Biochemist: The target is the DUF2007 domain-containing protein from Butyricicoccus pullicaecorum.

Target sequence: MLFDKREVFVSYSERDLYQMQHALEQAGIDYVIRQKDIRPHGGARMRWGGNQDAAIEYRILVDKKDEEQARHVIGRC

Starting nanobody, numbered sequentially along the chain: QVQLQESGGGLVQPGGSLRLSCAASGTIDDIDIMGWYRQAPGKERELVASIFSSGRTPYAESVEGRFTISRDNVKNTLYLQMNSLKPEDTAMYYCRDFNTNSWGQGTQVTVSS

Co-folded model of the target and the binder:
Amino acid sequence: MLFDKREVFVSYSERDLYQMQHALEQAGIDYVIRQKDIRPHGGARMRWGGNQDAAIEYRILVDKKDEEQARHVIGRC
Amino acid sequence: QVQLQESGGGLVQPGGSLRLSCAASGTIDDIDIMGWYRQAPGKERELVASIFSSGRTPYAESVEGRFTISRDNVKNTLYLQMNSLKPEDTAMYYCRDFNTNSWGQGTQVTVSS
């Protein structure tokens, strides 16, 4: 249930997100990922040199019982 | 709720190819970031590929250049194309949706001469 989940990581970087996933997997910690598209037009705009990665916010949530360990693991990255 | 079902596993010789499928059903509008995992007997499971809503597809180093994750939003199906298979790729393969924390039951891939 969502009320049992604690948010331990927020980033706009997919590279950082994948790194945190790997660290949590190695620690055996169960987690879910939420994302929010914060771009005004959902990425429909096309421009040379545009950076669309900054417009998606990624959040990692874990069970309450794992919050302290998860924060420790993520903090070492 | 989301239901995920893998298929496409089997026995293949080293160097061969397989394409895994993961069919999604149920509340599919809740599906978002998805990935493929594998687990060999006696080993910890390993995240091998993810596909993000942006279309980016990070891979584990052990499979990069050989595996390709893709998604068909019309069929609500996730794919893993596995080329240049090695005995080390032998495992049960699972798909997962990271938003709903939904898992399939797995499909076995065996790479053996």

Structural biologist: All the structures and binding effects we discuss are computed, not measured.

Biochemist: What does F to R at position 98, in the binder's CDR3, do?

Structural biologist: Predicted binding is reduced. F98 rests against target Y31 and I33, and its backbone hydrogen bonds to that of I33. The mutant has no reliable pose, so I can only infer that a charged side chain suits this hydrophobic patch poorly. The starting design remains the current lead.

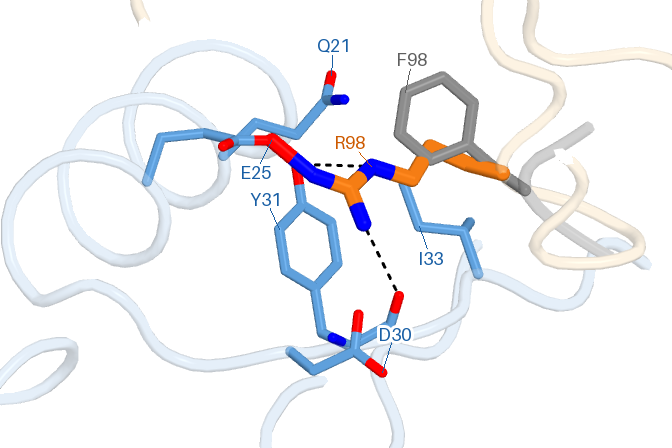
F to R at position 98, with the old side chain gray, the new one orange, and target Q21, E25, D30, Y31 and I33 blue. Only one of the repeated predictions is pictured each time, with dashes for its possible hydrogen bonds; a bond that most other predictions lack is treated as absent in the text.

Biochemist: And S to P at position 54, in CDR2?

Structural biologist: Predicted binding is essentially unchanged, so serine stays. Proline has no hydroxyl to keep serine's hydrogen bond to target E14, and only grazes E14 and Y58. Binder S53 trades its hydrogen bond to target Q35 for a backbone one to Y58, which may compensate.

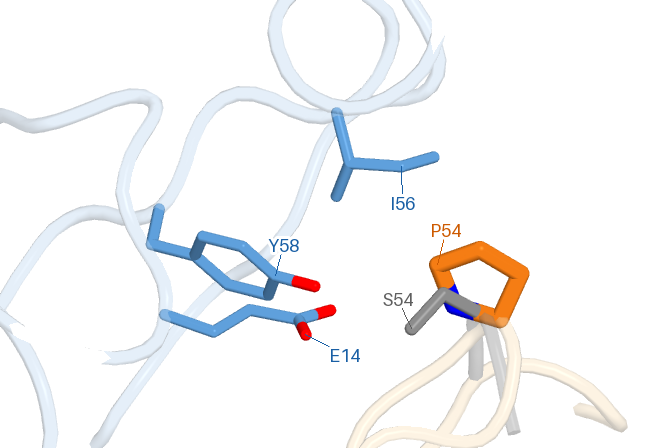
S to P at position 54, with target E14, I56 and Y58.

Biochemist: What about F to L at position 98?

Structural biologist: This mutant is expected to bind about as well, and is not adopted. Leucine keeps the packing against target Y31 and I33 and the backbone hydrogen bond, suggesting that a hydrophobic side chain suffices without a ring. Elsewhere, binder S50 and F52 gain contact with target Y18, while binder I33 leaves target Q35.

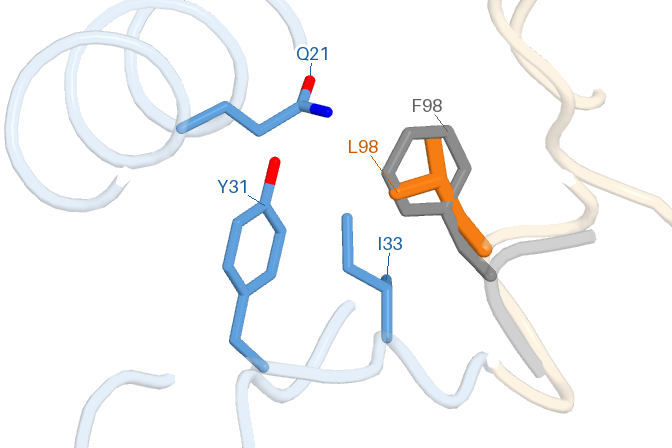
F to L at position 98, with target Q21, Y31 and I33.

Biochemist: Next door in CDR3, how does N to W at position 99 fare?

Structural biologist: The calculation shows no real preference, so asparagine stays. Its side-chain and backbone hydrogen bonds to target R34 give way to tryptophan packing against that arginine, plausibly an even exchange.

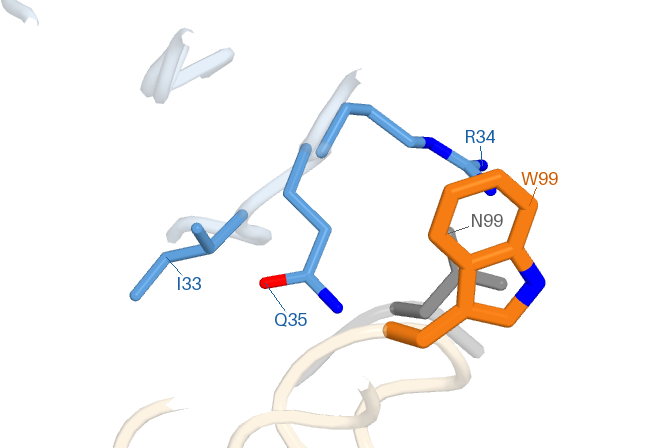
N to W at position 99, with target I33, R34 and Q35.

Biochemist: And F to H at position 98?

Structural biologist: That substitution is computed to be unfavorable and is dropped. There is no dependable pose to compare with phenylalanine's contacts at target Y31 and I33. Histidine is aromatic but polar, so alongside leucine and arginine it suggests that hydrophobicity matters more here than a ring.

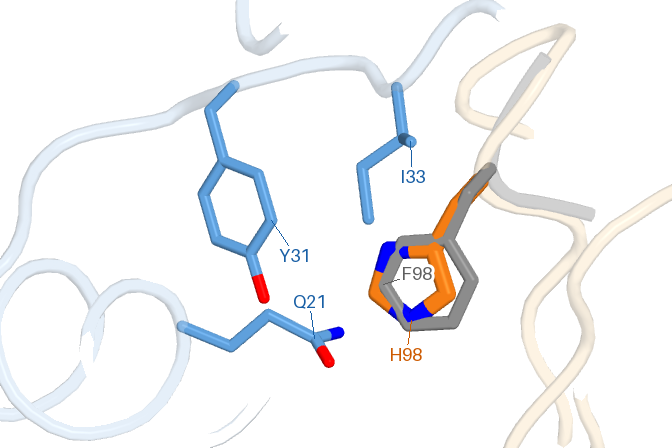
F to H at position 98, with target Q21, Y31 and I33.

Biochemist: In CDR1, what comes of D to N at position 32?

Structural biologist: Predicted binding is about the same, and aspartate stays. D32 hydrogen bonds to and lies against target Q35, whereas the neutral amide hardly reaches it. Binder N99 gains a hydrogen bond to the backbone of target I33, perhaps offsetting the loss.

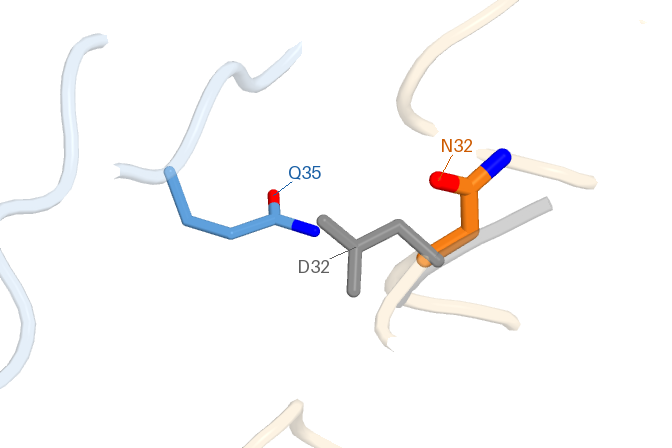
D to N at position 32, with target Q35.

Biochemist: How about N to S at position 99?

Structural biologist: It is neither favored nor disfavored by the calculation, so the current lead stands. The hydrogen bonds to target R34 disappear, and serine makes one to the backbone of target I33 instead. In this background, position 99 seems to accept very different sizes.

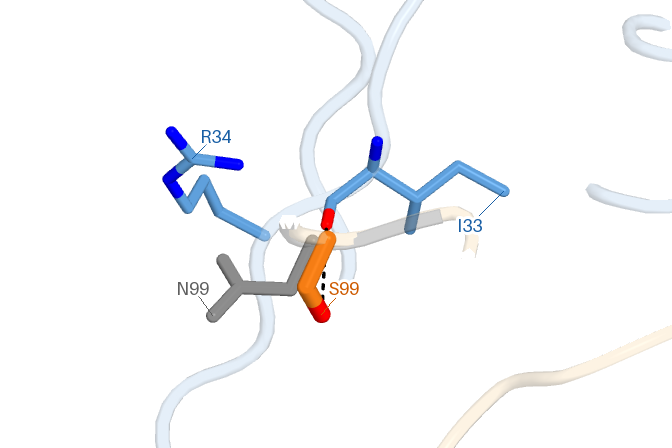
N to S at position 99, with target I33 and R34.

Biochemist: What happens with F to N at position 52, in CDR2?

Structural biologist: The mutant is expected to be a far weaker binder and is discarded. F52 lies against target E14, L17 and Y58, spanning a helix and a strand. The mutant's pose is uncertain, but a small polar amide probably cannot cover the surface that the ring buries.

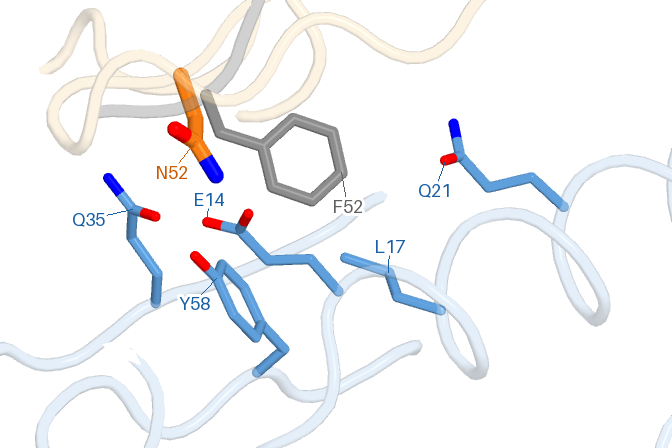
F to N at position 52, with the mutant laid onto the earlier design's pose beside target E14, L17, Q21, Q35 and Y58.

Biochemist: And F to W at position 52 together with S to R at position 54?

Structural biologist: Predicted binding is improved, and this mutant becomes the current lead. The larger ring keeps target E14, L17 and Y58 and also reaches Y18. R54 replaces serine's hydrogen bond to target E14 with a backbone one and lies along that residue. Binder S53 gains packing against target Y58, while binder N101 loses its hydrogen bond to target D30. Since the substitutions arrive together, neither can take the credit alone.

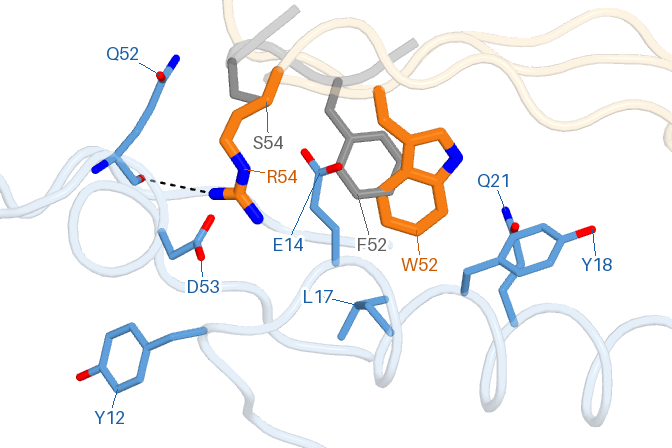
F to W at position 52 and S to R at position 54, with target Y12, E14, L17, Y18, Q21, Q52 and D53.

Biochemist: What does I to V at position 33, in the binder's CDR1, do?

Structural biologist: It is favored by the calculation and joins the current lead. Valine still sits against target I33 and Y58 but gives up isoleucine's packing and backbone hydrogen bond with Q35. Binder W52 now reaches target I33, binder D32 hydrogen bonds to target Q35, and the backbone of binder S53 bonds to target Y58. Trimming one carbon may let these neighbors settle closer.

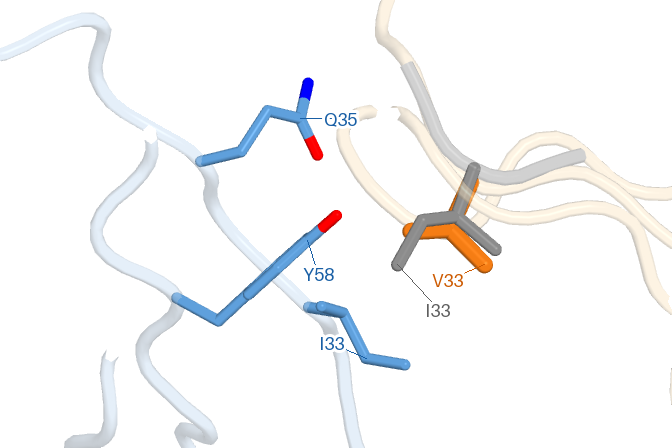
I to V at binder position 33, with target I33, Q35 and Y58.

Biochemist: How does P to N at position 58, in the binder's CDR2, compare?

Structural biologist: Predicted binding hardly moves, so proline stays. Both residues rest against target Y18, so that contact apparently does not need proline's ring. Binder R54 loses its packing against target E14 at no evident cost.

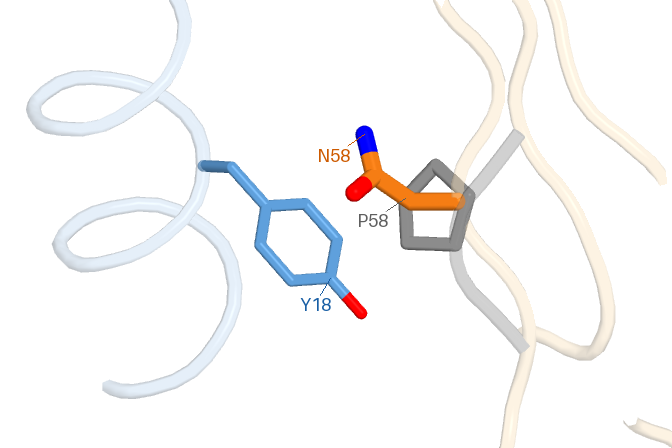
P to N at binder position 58, with target Y18.

Biochemist: And N to H at position 101, in CDR3?

Structural biologist: This mutant is predicted to bind far worse and is dropped. N101 sits against target V32, whereas histidine finds no stable contact and the pose shifts. Binder R96 loses its salt bridge to target D30, and binder N99 loses both its backbone pairing with target I33 and its packing against Q35. The bulkier ring may fit poorly, unseating CDR3 from the target strand.

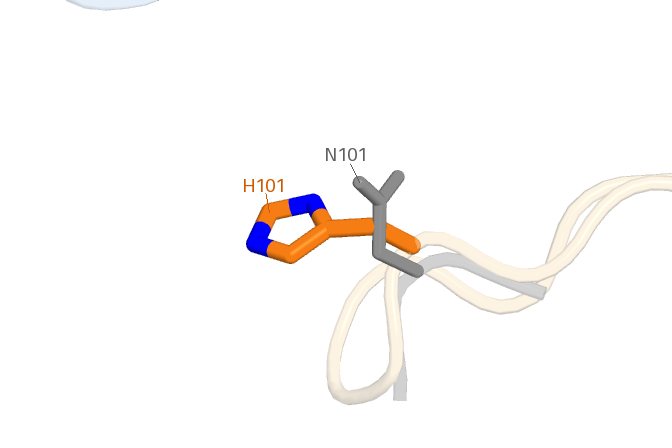
N to H at position 101, with the old binder laid onto the new pose and no target residue close enough to be drawn.

Biochemist: What about D to N at position 32 with R to S at position 54?

Structural biologist: The pair is computed to be unfavorable, and neither is kept. In the current lead, R54 lies against target E14 and D53 and forms a salt bridge with D53. Serine keeps the backbone hydrogen bond to E14 and adds a side-chain one, but loses the packing and salt bridge. N32 loses aspartate's hydrogen bond to target Q35. That substitution alone is neutral in the starting design, which points toward the missing arginine, though the background differs.

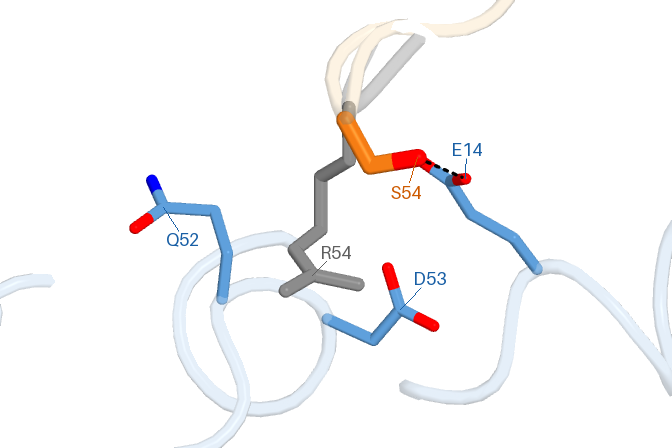
R to S at position 54, with target E14, Q52 and D53.

Biochemist: And D to W at position 32?

Structural biologist: A weaker binder is expected, so aspartate stays. Tryptophan exchanges the hydrogen bond to target Q35 for packing against Q35 and I56. Meanwhile, binder S53 and N99 lose their packing against target Y58 and Q35, respectively. The large ring may disturb its neighbors more than its own contacts repay.

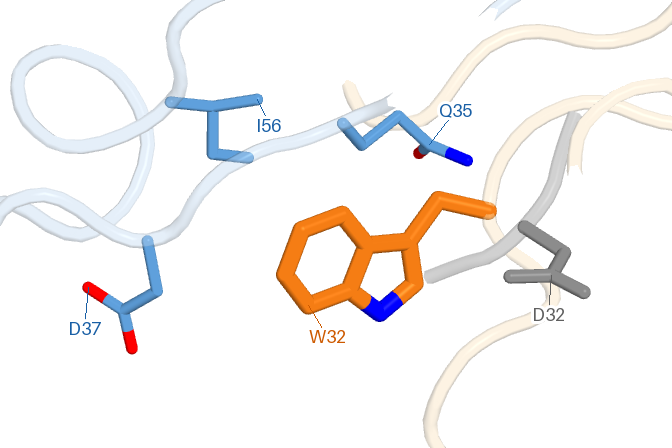
D to W at position 32, with target Q35, D37 and I56.

Biochemist: How do S to N at position 53 and R to I at position 54 fare together?

Structural biologist: They are disfavored by the calculation and set aside. Both positions keep their backbone hydrogen bonds to target E14. N53 still touches target I56 but loses serine's hydrogen bonds and packing with Y58. I54 rests against E14 but loses the contact and salt bridge with target D53. Either loss could be responsible.

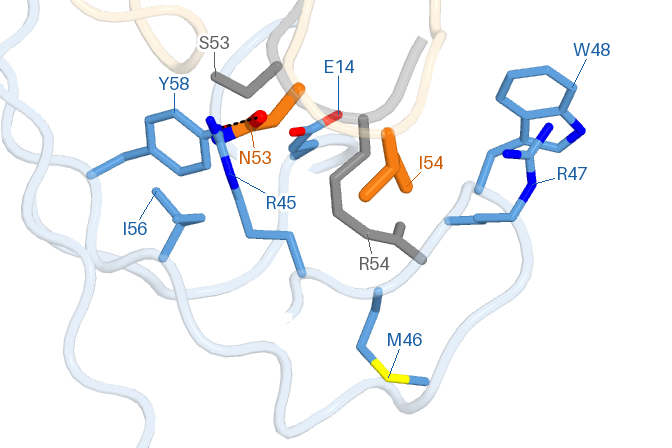
S to N at position 53 and R to I at position 54, with target residues including E14, I56 and Y58.

Biochemist: What of R to A at position 54 with N to D at position 99?

Structural biologist: Predicted binding is reduced, so the current lead stands. Of arginine's contacts with target E14 and D53, alanine retains only the backbone hydrogen bond to E14. D99 keeps the backbone pairing with target I33, trades a backbone hydrogen bond to R34 for packing and a salt bridge, and hydrogen bonds to Q35 instead of resting on it. Losing R54 is again a plausible cause, but it is not isolated.

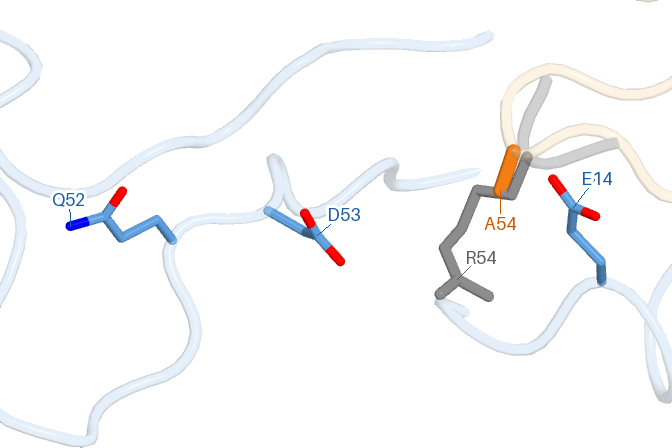
R to A at position 54, with target E14, Q52 and D53.

Biochemist: And W to F at position 52?

Structural biologist: This mutant is predicted to bind far better and becomes the current lead. Phenylalanine keeps target E14, L17, Y18 and Q21 while giving up I33 and Y58. New hydrogen bonds link binder S50 to target Q21, the binder V33 backbone to target Q35, and the binder R56 backbone to target E14. The smaller ring may let the surrounding residues seat better. This also hints that R54 drives the earlier paired gain, although V33 could have changed which ring fits.

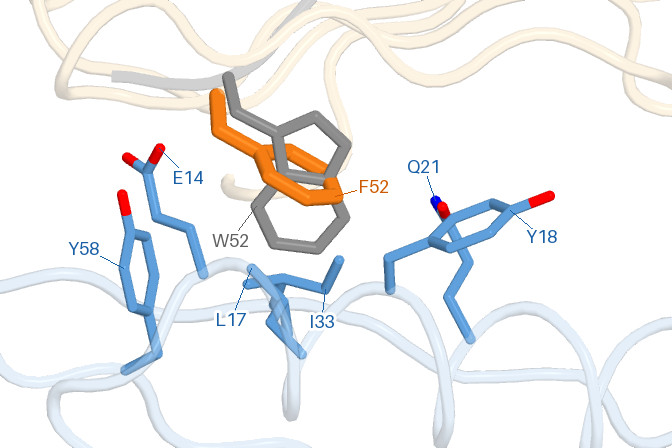
W to F at position 52, with target E14, L17, Y18, Q21, I33 and Y58.

Biochemist: What does N to T at position 99 do?

Structural biologist: It is computed to be unfavorable, so asparagine stays. Threonine keeps the backbone hydrogen bond to target R34 and replaces packing against Q35 with hydrogen bonds to Q35 and the target I33 backbone. Binder R54 gains a bond to the backbone of target Y12, while binder V33 loses its backbone bond to Q35. That loss may matter, but the contacts do not clearly explain the result.

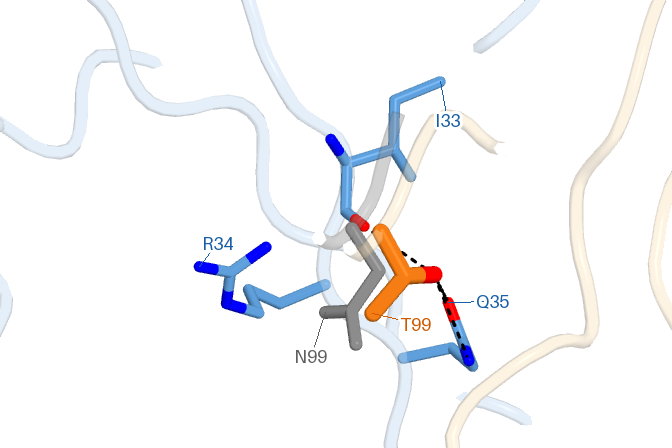
N to T at position 99, with target I33, R34 and Q35.

Biochemist: Which design comes out best overall?

Structural biologist: The one with I to V at position 33 and S to R at position 54, with phenylalanine restored at 52. It is predicted to bind far better than the starting design, and its interface is modelled with confidence.

Its sequence is: QVQLQESGGGLVQPGGSLRLSCAASGTIDDIDVMGWYRQAPGKERELVASIFSRGRTPYAESVEGRFTISRDNVKNTLYLQMNSLKPEDTAMYYCRDFNTNSWGQGTQVTVSS

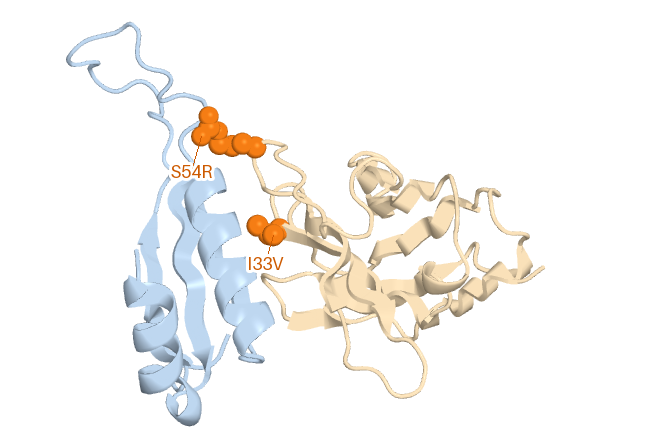
The whole final complex, with the target pale blue, the binder pale orange, and side chains that differ from the start as orange spheres.

Biochemist: So what does this target want from a binder?

Structural biologist: The predictions favor hydrophobic anchors of the appropriate size. At binder position 52 they prefer phenylalanine against the target helix at E14, L17, Y18 and Q21. At 98 they accept phenylalanine or leucine against target Y31 and I33, with the backbone paired to the strand. At 33 they prefer valine to isoleucine, against target I33 and Y58.

Around these, they favor keeping compact polar residues: binder D32 at target Q35, S53 at target Y58, N99 along target R34 and Q35, and N101 against target V32, along with the salt bridge from binder R96 to target D30. Arginine appears preferred at 54, though it is never added or removed alone. In the final model it lies against target E14 and I56 and hydrogen bonds to the backbone of target A54, with no salt bridge to D53, so its reach may matter as much as its charge. Binder framework residues Y37 and L47 also meet the helix, but no mutant probes them.

The predictions argue most strongly against asparagine at 52, histidine at 101 and, once V33 and R54 are present, tryptophan at 52. They also disfavor arginine or histidine at 98, tryptophan at 32 and threonine at 99. A side chain that adds contacts of its own can still reduce predicted binding, so judge it also by what happens to its neighbors.